Mutational analysis of a minibinder against an AbiEii/AbiGii toxin family nucleotidyl transferase

Target, a nucleotidyl transferase AbiEii/AbiGii toxin family protein from Bacillota: MESVLSEKLHTILVRAENNSRSKDYYDIYTILNKQLEKIDFEDLKVAVSLTFRYRQTVISKERAVEIINLIKLDEAIRDRWDRYQKKNPYAKGINFELVIETIYKLINEVM

Starting binder: MTKEEKRRILAAAIERLPAPVEYFRRALNEAGADNAEEIAARAERVKDSFKAIVWGLYNEPDDPDYDPELLDEHGAYQLQLFEIILEARALAQ

Predicted starting complex, target first:
């Protein structure tokens, strides 16, 4: 679970506004909001550190927040999310603002 | 468009990205507050054009033709352009 979250966070930050895959946003939201009690945040911090080291990615917490700010305002990502929700009724009711807030909280906890 | 055609287009885009990254890094190193916003705006237009390539190739959610390794490589160059833009805008303040 922690390694899956760390890979999802890495993908979201590296691809930023180029990430057309709405499922990444859905997965990170649902794991953090519907399975929170199953997450060991100390292990998650380690997993994030190892994932970024293995991938040779250097992104500070400040830069990560700015990447999420960019994603938050991206019209194409929001349009893709709307289509994803229409196609996948189980995602209805998860507005993109909730996903963004979840990612900010994750960054604050693990970066 | 086939999966292989998508891969070729994305790989070609990735091969084109180092040149503008290098160009804007050099421009930023020589910049002052008076021309830094121009550098940021130009870098942003290049970044947006390469974004449009990815969005044109993978138009559907959960596209089965997704290539994670190439998308991550494209993303790494895009991140370098984003860092240049942020540094330029900080210098312009």

All structures and binding outcomes below are predictions from modelled interfaces, not measurements.

(1) p.Tyr66Arg replaced a binder loop tyrosine that hydrogen-bonded to target Asn19 and lay against Arg21. Of the two, the starting design was predicted to be the better binder by far, and it remained the current lead. The variant could not be placed reliably on the target. Exchanging an aromatic ring for a positive charge beside Arg21 may have turned packing into repulsion.

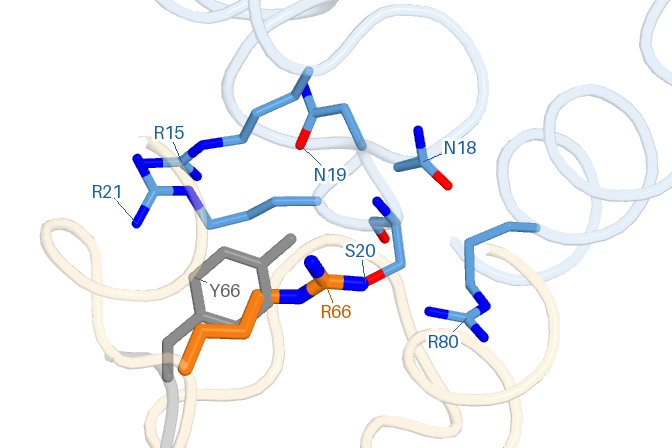
The p.Tyr66Arg variant laid onto the earlier pose, with the old side chain gray, the new one orange, and target residues including Asn19 and Arg21 blue. Dashes in these pictures mark polar contacts in a single prediction; only those that persist from model to model count as bonds in the text.

(2) p.His74Phe altered a binder residue in helix 3 that rested on target Asn18. In the model, the mutation appeared to leave the binder much better at binding, and it was carried forward. Phe74 still rested on Asn18, where a larger, nonpolar ring may have packed more favorably. Nearby, binder Leu79 shifted from target Ile59 to Val14, while binder Lys51 lost contact with Asn18 and Tyr58 lost its backbone hydrogen bond to Ser20.

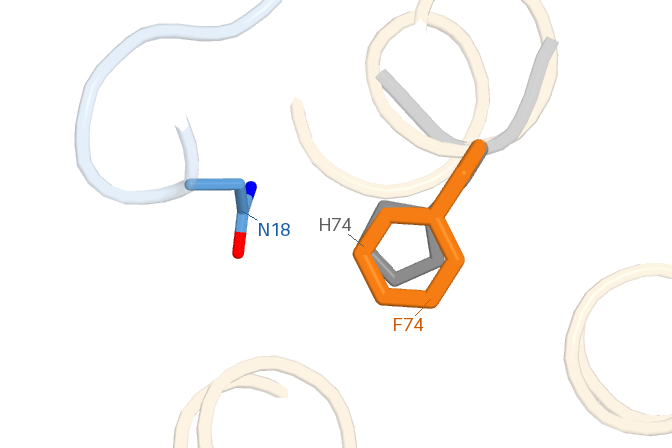
Close-up of p.His74Phe with target Asn18.

(3) p.Gln80Phe changed a helix 3 glutamine that only grazed target Arg63. The computed verdict was an impaired binder, and the mutation was dropped. Phe80 made no persistent contact with the target, so the contacts offered little explanation for the decline.

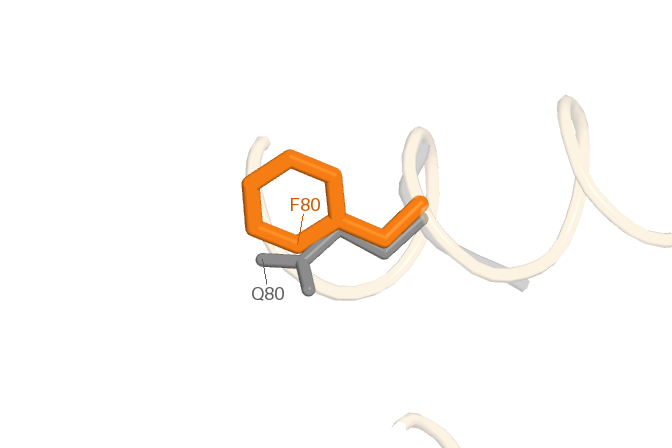
Close-up of p.Gln80Phe, with no target residue near enough to be drawn.

(4) p.Lys51Glu reversed the charge of a helix 2 lysine that lay against target Glu17 and formed a salt bridge with Asp74. Versus the current lead, the variant was predicted to be a far weaker binder and was set aside. The binder adopted a different pose, in which Glu51 had no lasting target contact. Repulsion by the acidic Glu17 and Asp74 was the likely cause.

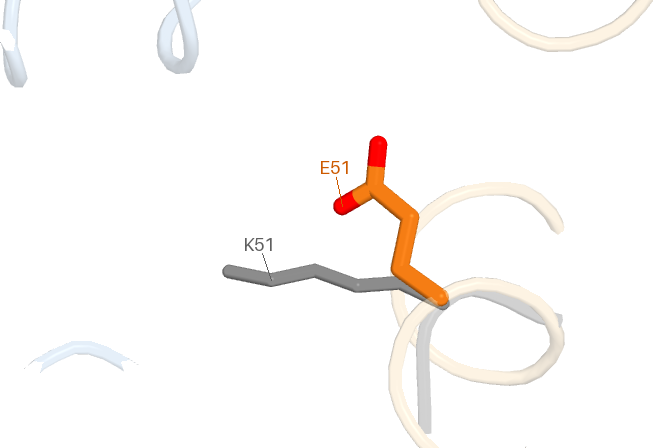
Close-up of p.Lys51Glu with the old binder laid onto the new pose and no target residue within drawing range.

(5) p.Glu83Asp shortened a helix 3 glutamate that both packed against target Arg63 and formed a salt bridge with it. Predicted binding strength was much lower than for the current lead, which was retained. Asp83 kept the salt bridge but lost the packing, suggesting that reach mattered as well as charge.

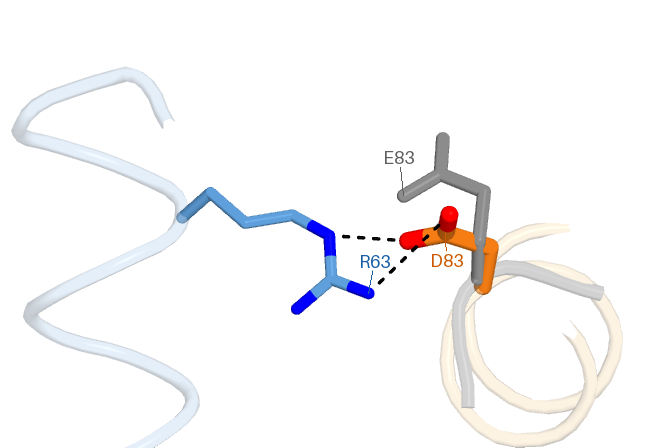
Close-up of p.Glu83Asp with target Arg63.

(6) p.Gly75Met added a side chain where a helix 3 glycine had only brushed target Val14. Engineered into the current lead, the mutation was predicted to loosen binding greatly and was not kept. No dependable pose emerged. The helix probably approached the target too closely here to accommodate methionine.

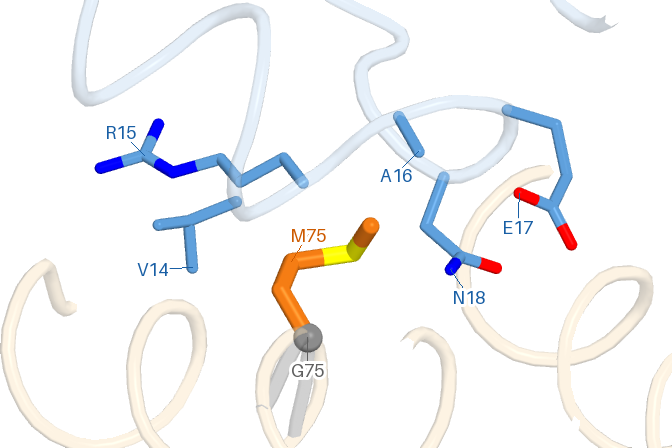
The p.Gly75Met variant laid onto the earlier pose, with target Val14 through Asn18.

(7) p.Phe82Arg replaced a helix 3 phenylalanine seated on target Glu66, Ile67 and Leu70. Of the two, the current lead was by far the better predicted binder and stayed in place. The variant's position on the target was uncertain. Although arginine might have paired with Glu66, it presumably suited the hydrophobic Ile67 and Leu70, and the neighboring Arg63, poorly.

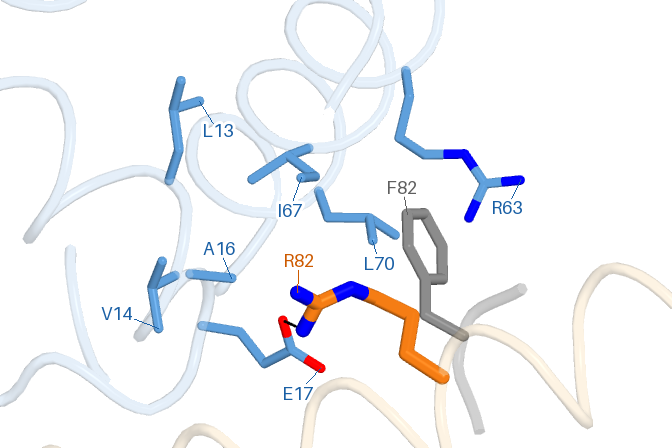
Close-up of p.Phe82Arg with target residues including Arg63, Ile67 and Leu70.

(8) p.Lys51Arg exchanged the helix 2 lysine contacting target Glu17 and Asp74 for another basic residue. In the model, this appeared to leave the binder much worse at binding, so lysine was retained. Arg51 kept those contacts and added a hydrogen bond to the Glu17 backbone, but binder Trp55 no longer lay against target Asn19. The bulkier guanidinium group may have disturbed the tryptophan's fit.

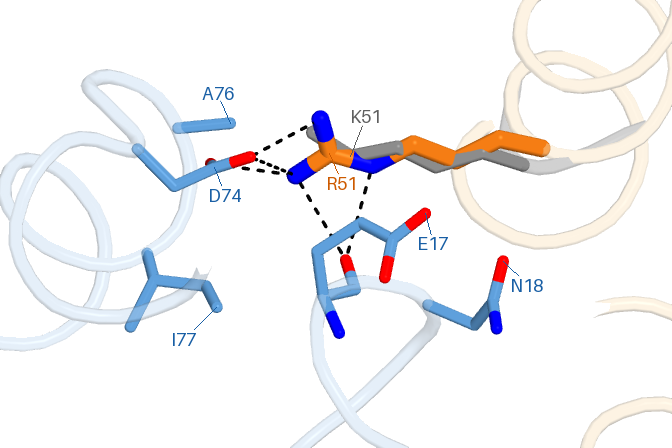
Close-up of p.Lys51Arg with target Glu17, Asn18, Asp74, Ala76 and Ile77.

(9) p.Asn59Thr altered a binder loop residue whose backbone hydrogen-bonded to target Arg80 and Arg83. The computed verdict was an improved binder, which became the current lead. Thr59 kept only the backbone bond to Arg83, so the contacts did not explain the gain. A small, branched side chain may have favored a suitable loop conformation.

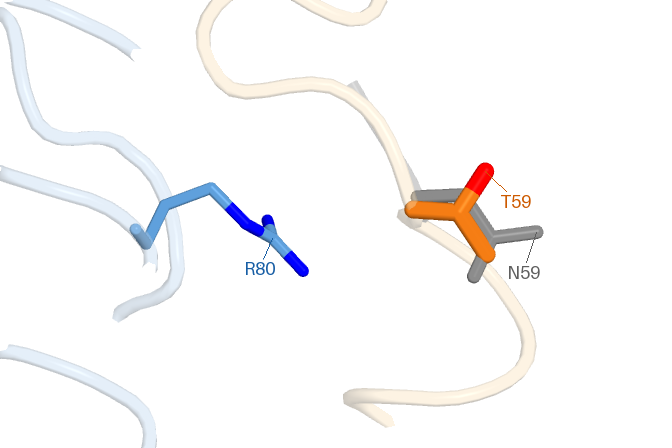
Close-up of p.Asn59Thr with target Arg80.

(10) p.Thr59Tyr placed a large aromatic residue at the same loop position, where the threonine backbone bonded to target Arg83. Versus the current lead, the variant was probably the weaker binder in the model, and threonine stayed. Tyr59 leaned on Arg83 and bonded through its backbone to Arg80, and binder Tyr58 regained its bond to Ser20. However, binder Glu60 lost a salt bridge with target Lys87, possibly because the ring shifted the loop.

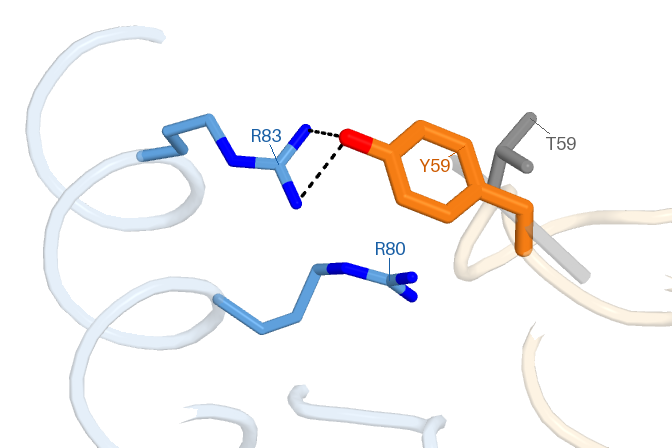
Close-up of p.Thr59Tyr with target Arg80 and Arg83.

(11) p.Leu86Val shortened a helix 3 leucine lying across target Arg63 and Glu66. Computed binding strength was lower than for the current lead, and the mutation was discarded. Val86 touched only Arg63, apparently being too short to cover Glu66 as well.

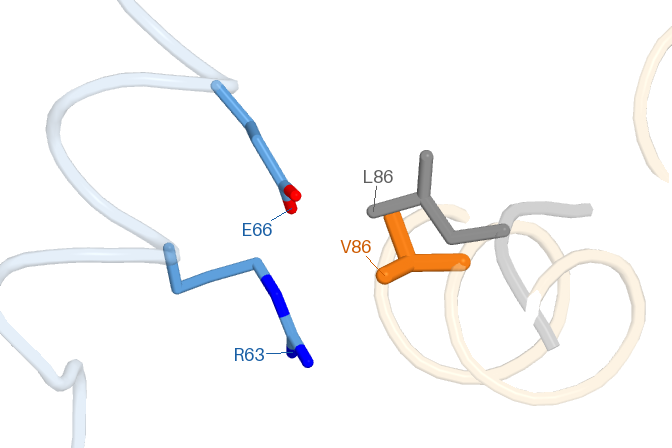
Close-up of p.Leu86Val with target Arg63 and Glu66.

(12) p.Leu79Gln put a polar residue in place of a helix 3 leucine nestled against target Val14 and Ile67. Introduced into the current lead, the mutation was predicted to loosen binding sharply and was not adopted. Gln79 hydrogen-bonded to Arg63 and the Leu13 backbone and still touched Ile67, but lost Val14. The new bonds probably did not repay the cost of burying an amide in a hydrophobic site.

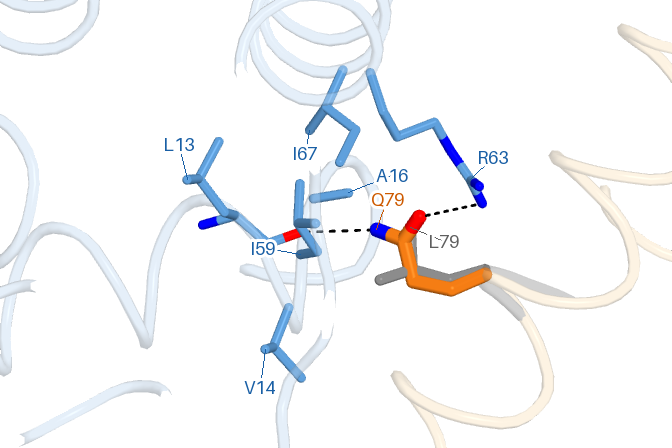
Close-up of p.Leu79Gln with target residues including Leu13, Val14, Arg63 and Ile67.

(13) p.Glu83Lys reversed the charge of the helix 3 glutamate paired with target Arg63. Of the two, the current lead was predicted to bind far better and was kept. Lys83 still lay against Arg63, but like charges had replaced the salt bridge. Together with p.Glu83Asp, this suggested that the position needed both length and negative charge.

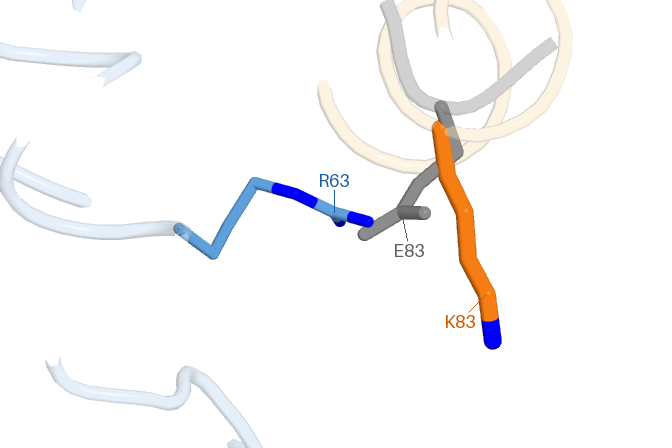
Close-up of p.Glu83Lys with target Arg63.

(14) p.Trp55Gln replaced a helix 2 tryptophan that hydrogen-bonded to the target's Glu17 backbone and packed against Asn19, Ser20, Ala76, Ile77 and Arg80. In the model, the mutation appeared to leave the binder worse at binding, and it was dropped. Gln55 kept the Glu17 bond and added hydrogen bonds to Asp74 and, through its backbone, Arg80, but packed only against Ala76. Binder Lys51 gained polar contacts, whereas binder Asp72, Gln78 and Leu79 lost contacts with target Arg55, Asn18 and Val14, respectively. Hydrogen bonding seemingly could not replace the broad indole surface.

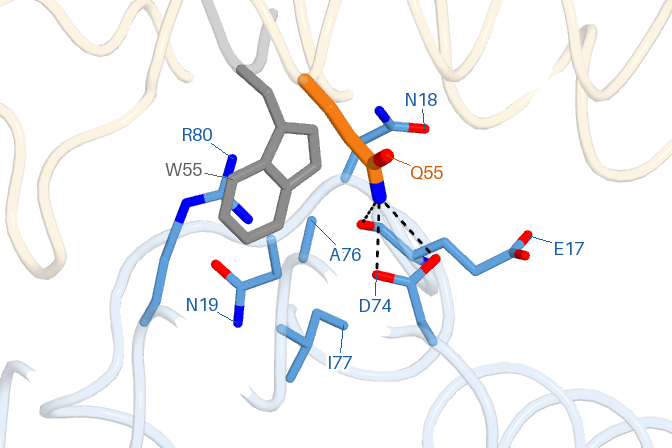
Close-up of p.Trp55Gln with target residues including Glu17, Asp74, Ala76, Ile77 and Arg80.

(15) p.Pro68Asp changed a helix 3 proline that made only glancing contact with target Arg15. The computed verdict was an improved binder, and the mutation was carried forward. Asp68 formed salt bridges with Arg15 and Arg21, and also packed against Arg15 and hydrogen-bonded to it through the backbone. The carboxylate probably complemented this basic patch as proline could not.

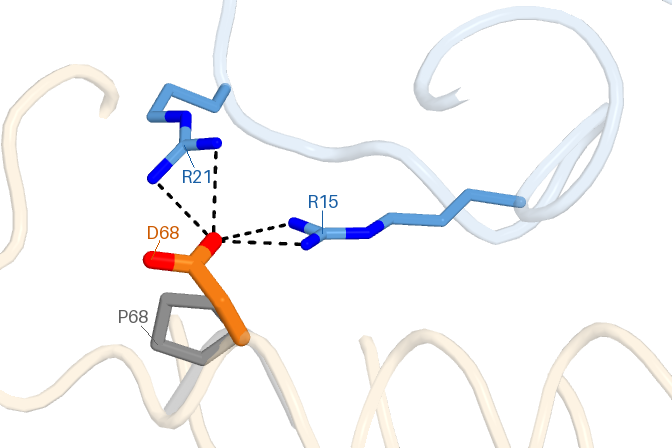
Close-up of p.Pro68Asp with target Arg15 and Arg21.

(16) p.Lys51Arg was tested again, now alongside binder Thr59 and Asp68, with the lysine still contacting target Glu17 and Asp74. Versus the current lead, the variant was predicted to be the weaker binder and was set aside. As before, Arg51 added a bond to the Glu17 backbone while binder Trp55 lost Asn19, supporting the inference that side-chain shape mattered alongside charge.

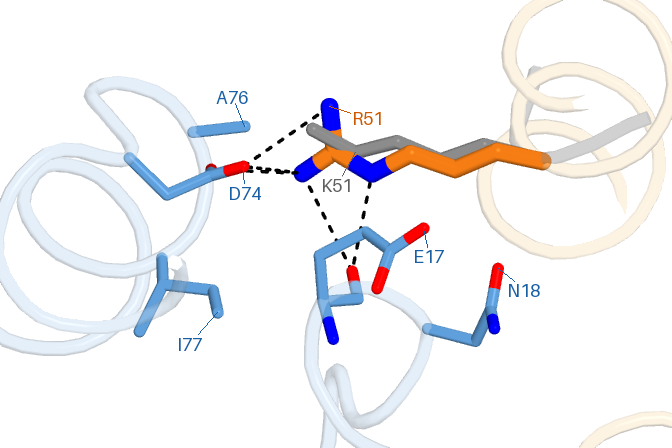
Close-up of p.Lys51Arg in this later background, with target Glu17, Asn18, Asp74, Ala76 and Ile77.

(17) p.Leu71Ile moved the branch point of a helix 3 leucine resting on target Arg15. Modelled binding strength was lower than for the current lead, and leucine was retained. Ile71 still rested on Arg15, but binder Tyr66 exchanged its hydrogen bonds to Ser20 and the Arg21 backbone for a bond to Asn19. Branching nearer the backbone may have nudged the tyrosine out of place.

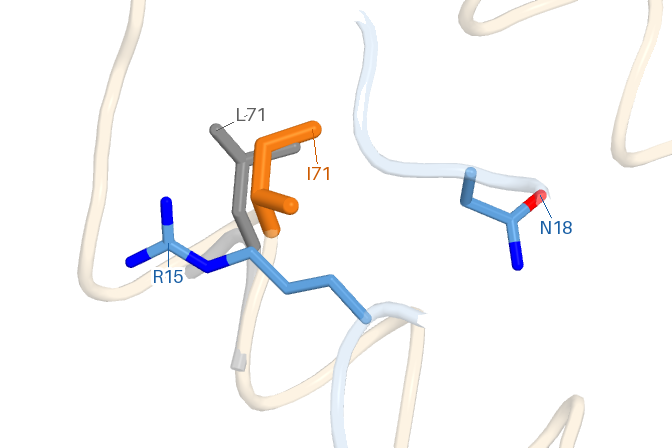
Close-up of p.Leu71Ile with target Arg15 and Asn18.

The best design combined p.Asn59Thr, p.Pro68Asp and p.His74Phe. It had a confidently modelled interface and was predicted to bind far better than the starting design.

Final binder: MTKEEKRRILAAAIERLPAPVEYFRRALNEAGADNAEEIAARAERVKDSFKAIVWGLYTEPDDPDYDDELLDEFGAYQLQLFEIILEARALAQ

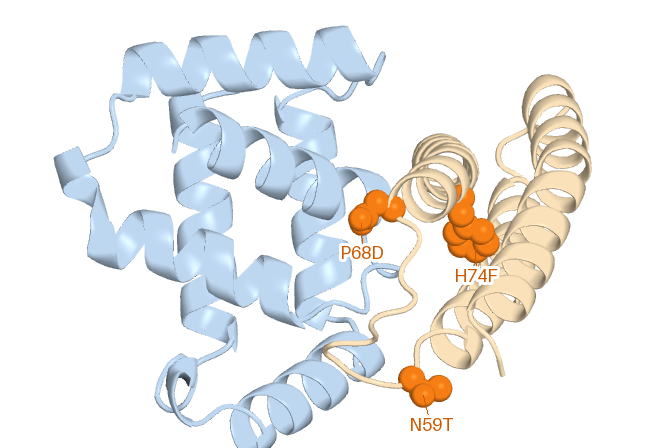
The whole final complex, with the target pale blue, the binder pale orange and side chains that differ from the start shown as orange spheres.

Against this target, the predictions favored nonpolar side chains of adequate size at the packing sites. These were binder Leu79 and Phe82 on the target's Val14, Ile67 and Leu70 patch, Leu86 across Arg63 and Glu66, Leu71 on Arg15, and Phe74 on Asn18. Large aromatic residues were also favored, with Trp55 between the target's Asn19 loop and Ala76 helix, and Tyr66 beside Ser20 and Arg21.

Around these, the predictions favored complementary charges: binder Lys51 at target Asp74, Glu83 at Arg63, and Asp68 at Arg15 and Arg21. Binder Lys47, Glu60, Asp62 and Asp72 also formed salt bridges but were not varied. Compact residues were preferred at binder positions 59 (threonine) and 75 (glycine).

The predictions disfavored placing like charges together, substituting polar residues at packing sites, and adding bulk at binder positions 75 or 80. Even conservative exchanges at positions 51, 71, 83 and 86 lowered predicted binding, suggesting that length and shape mattered as well as chemical class.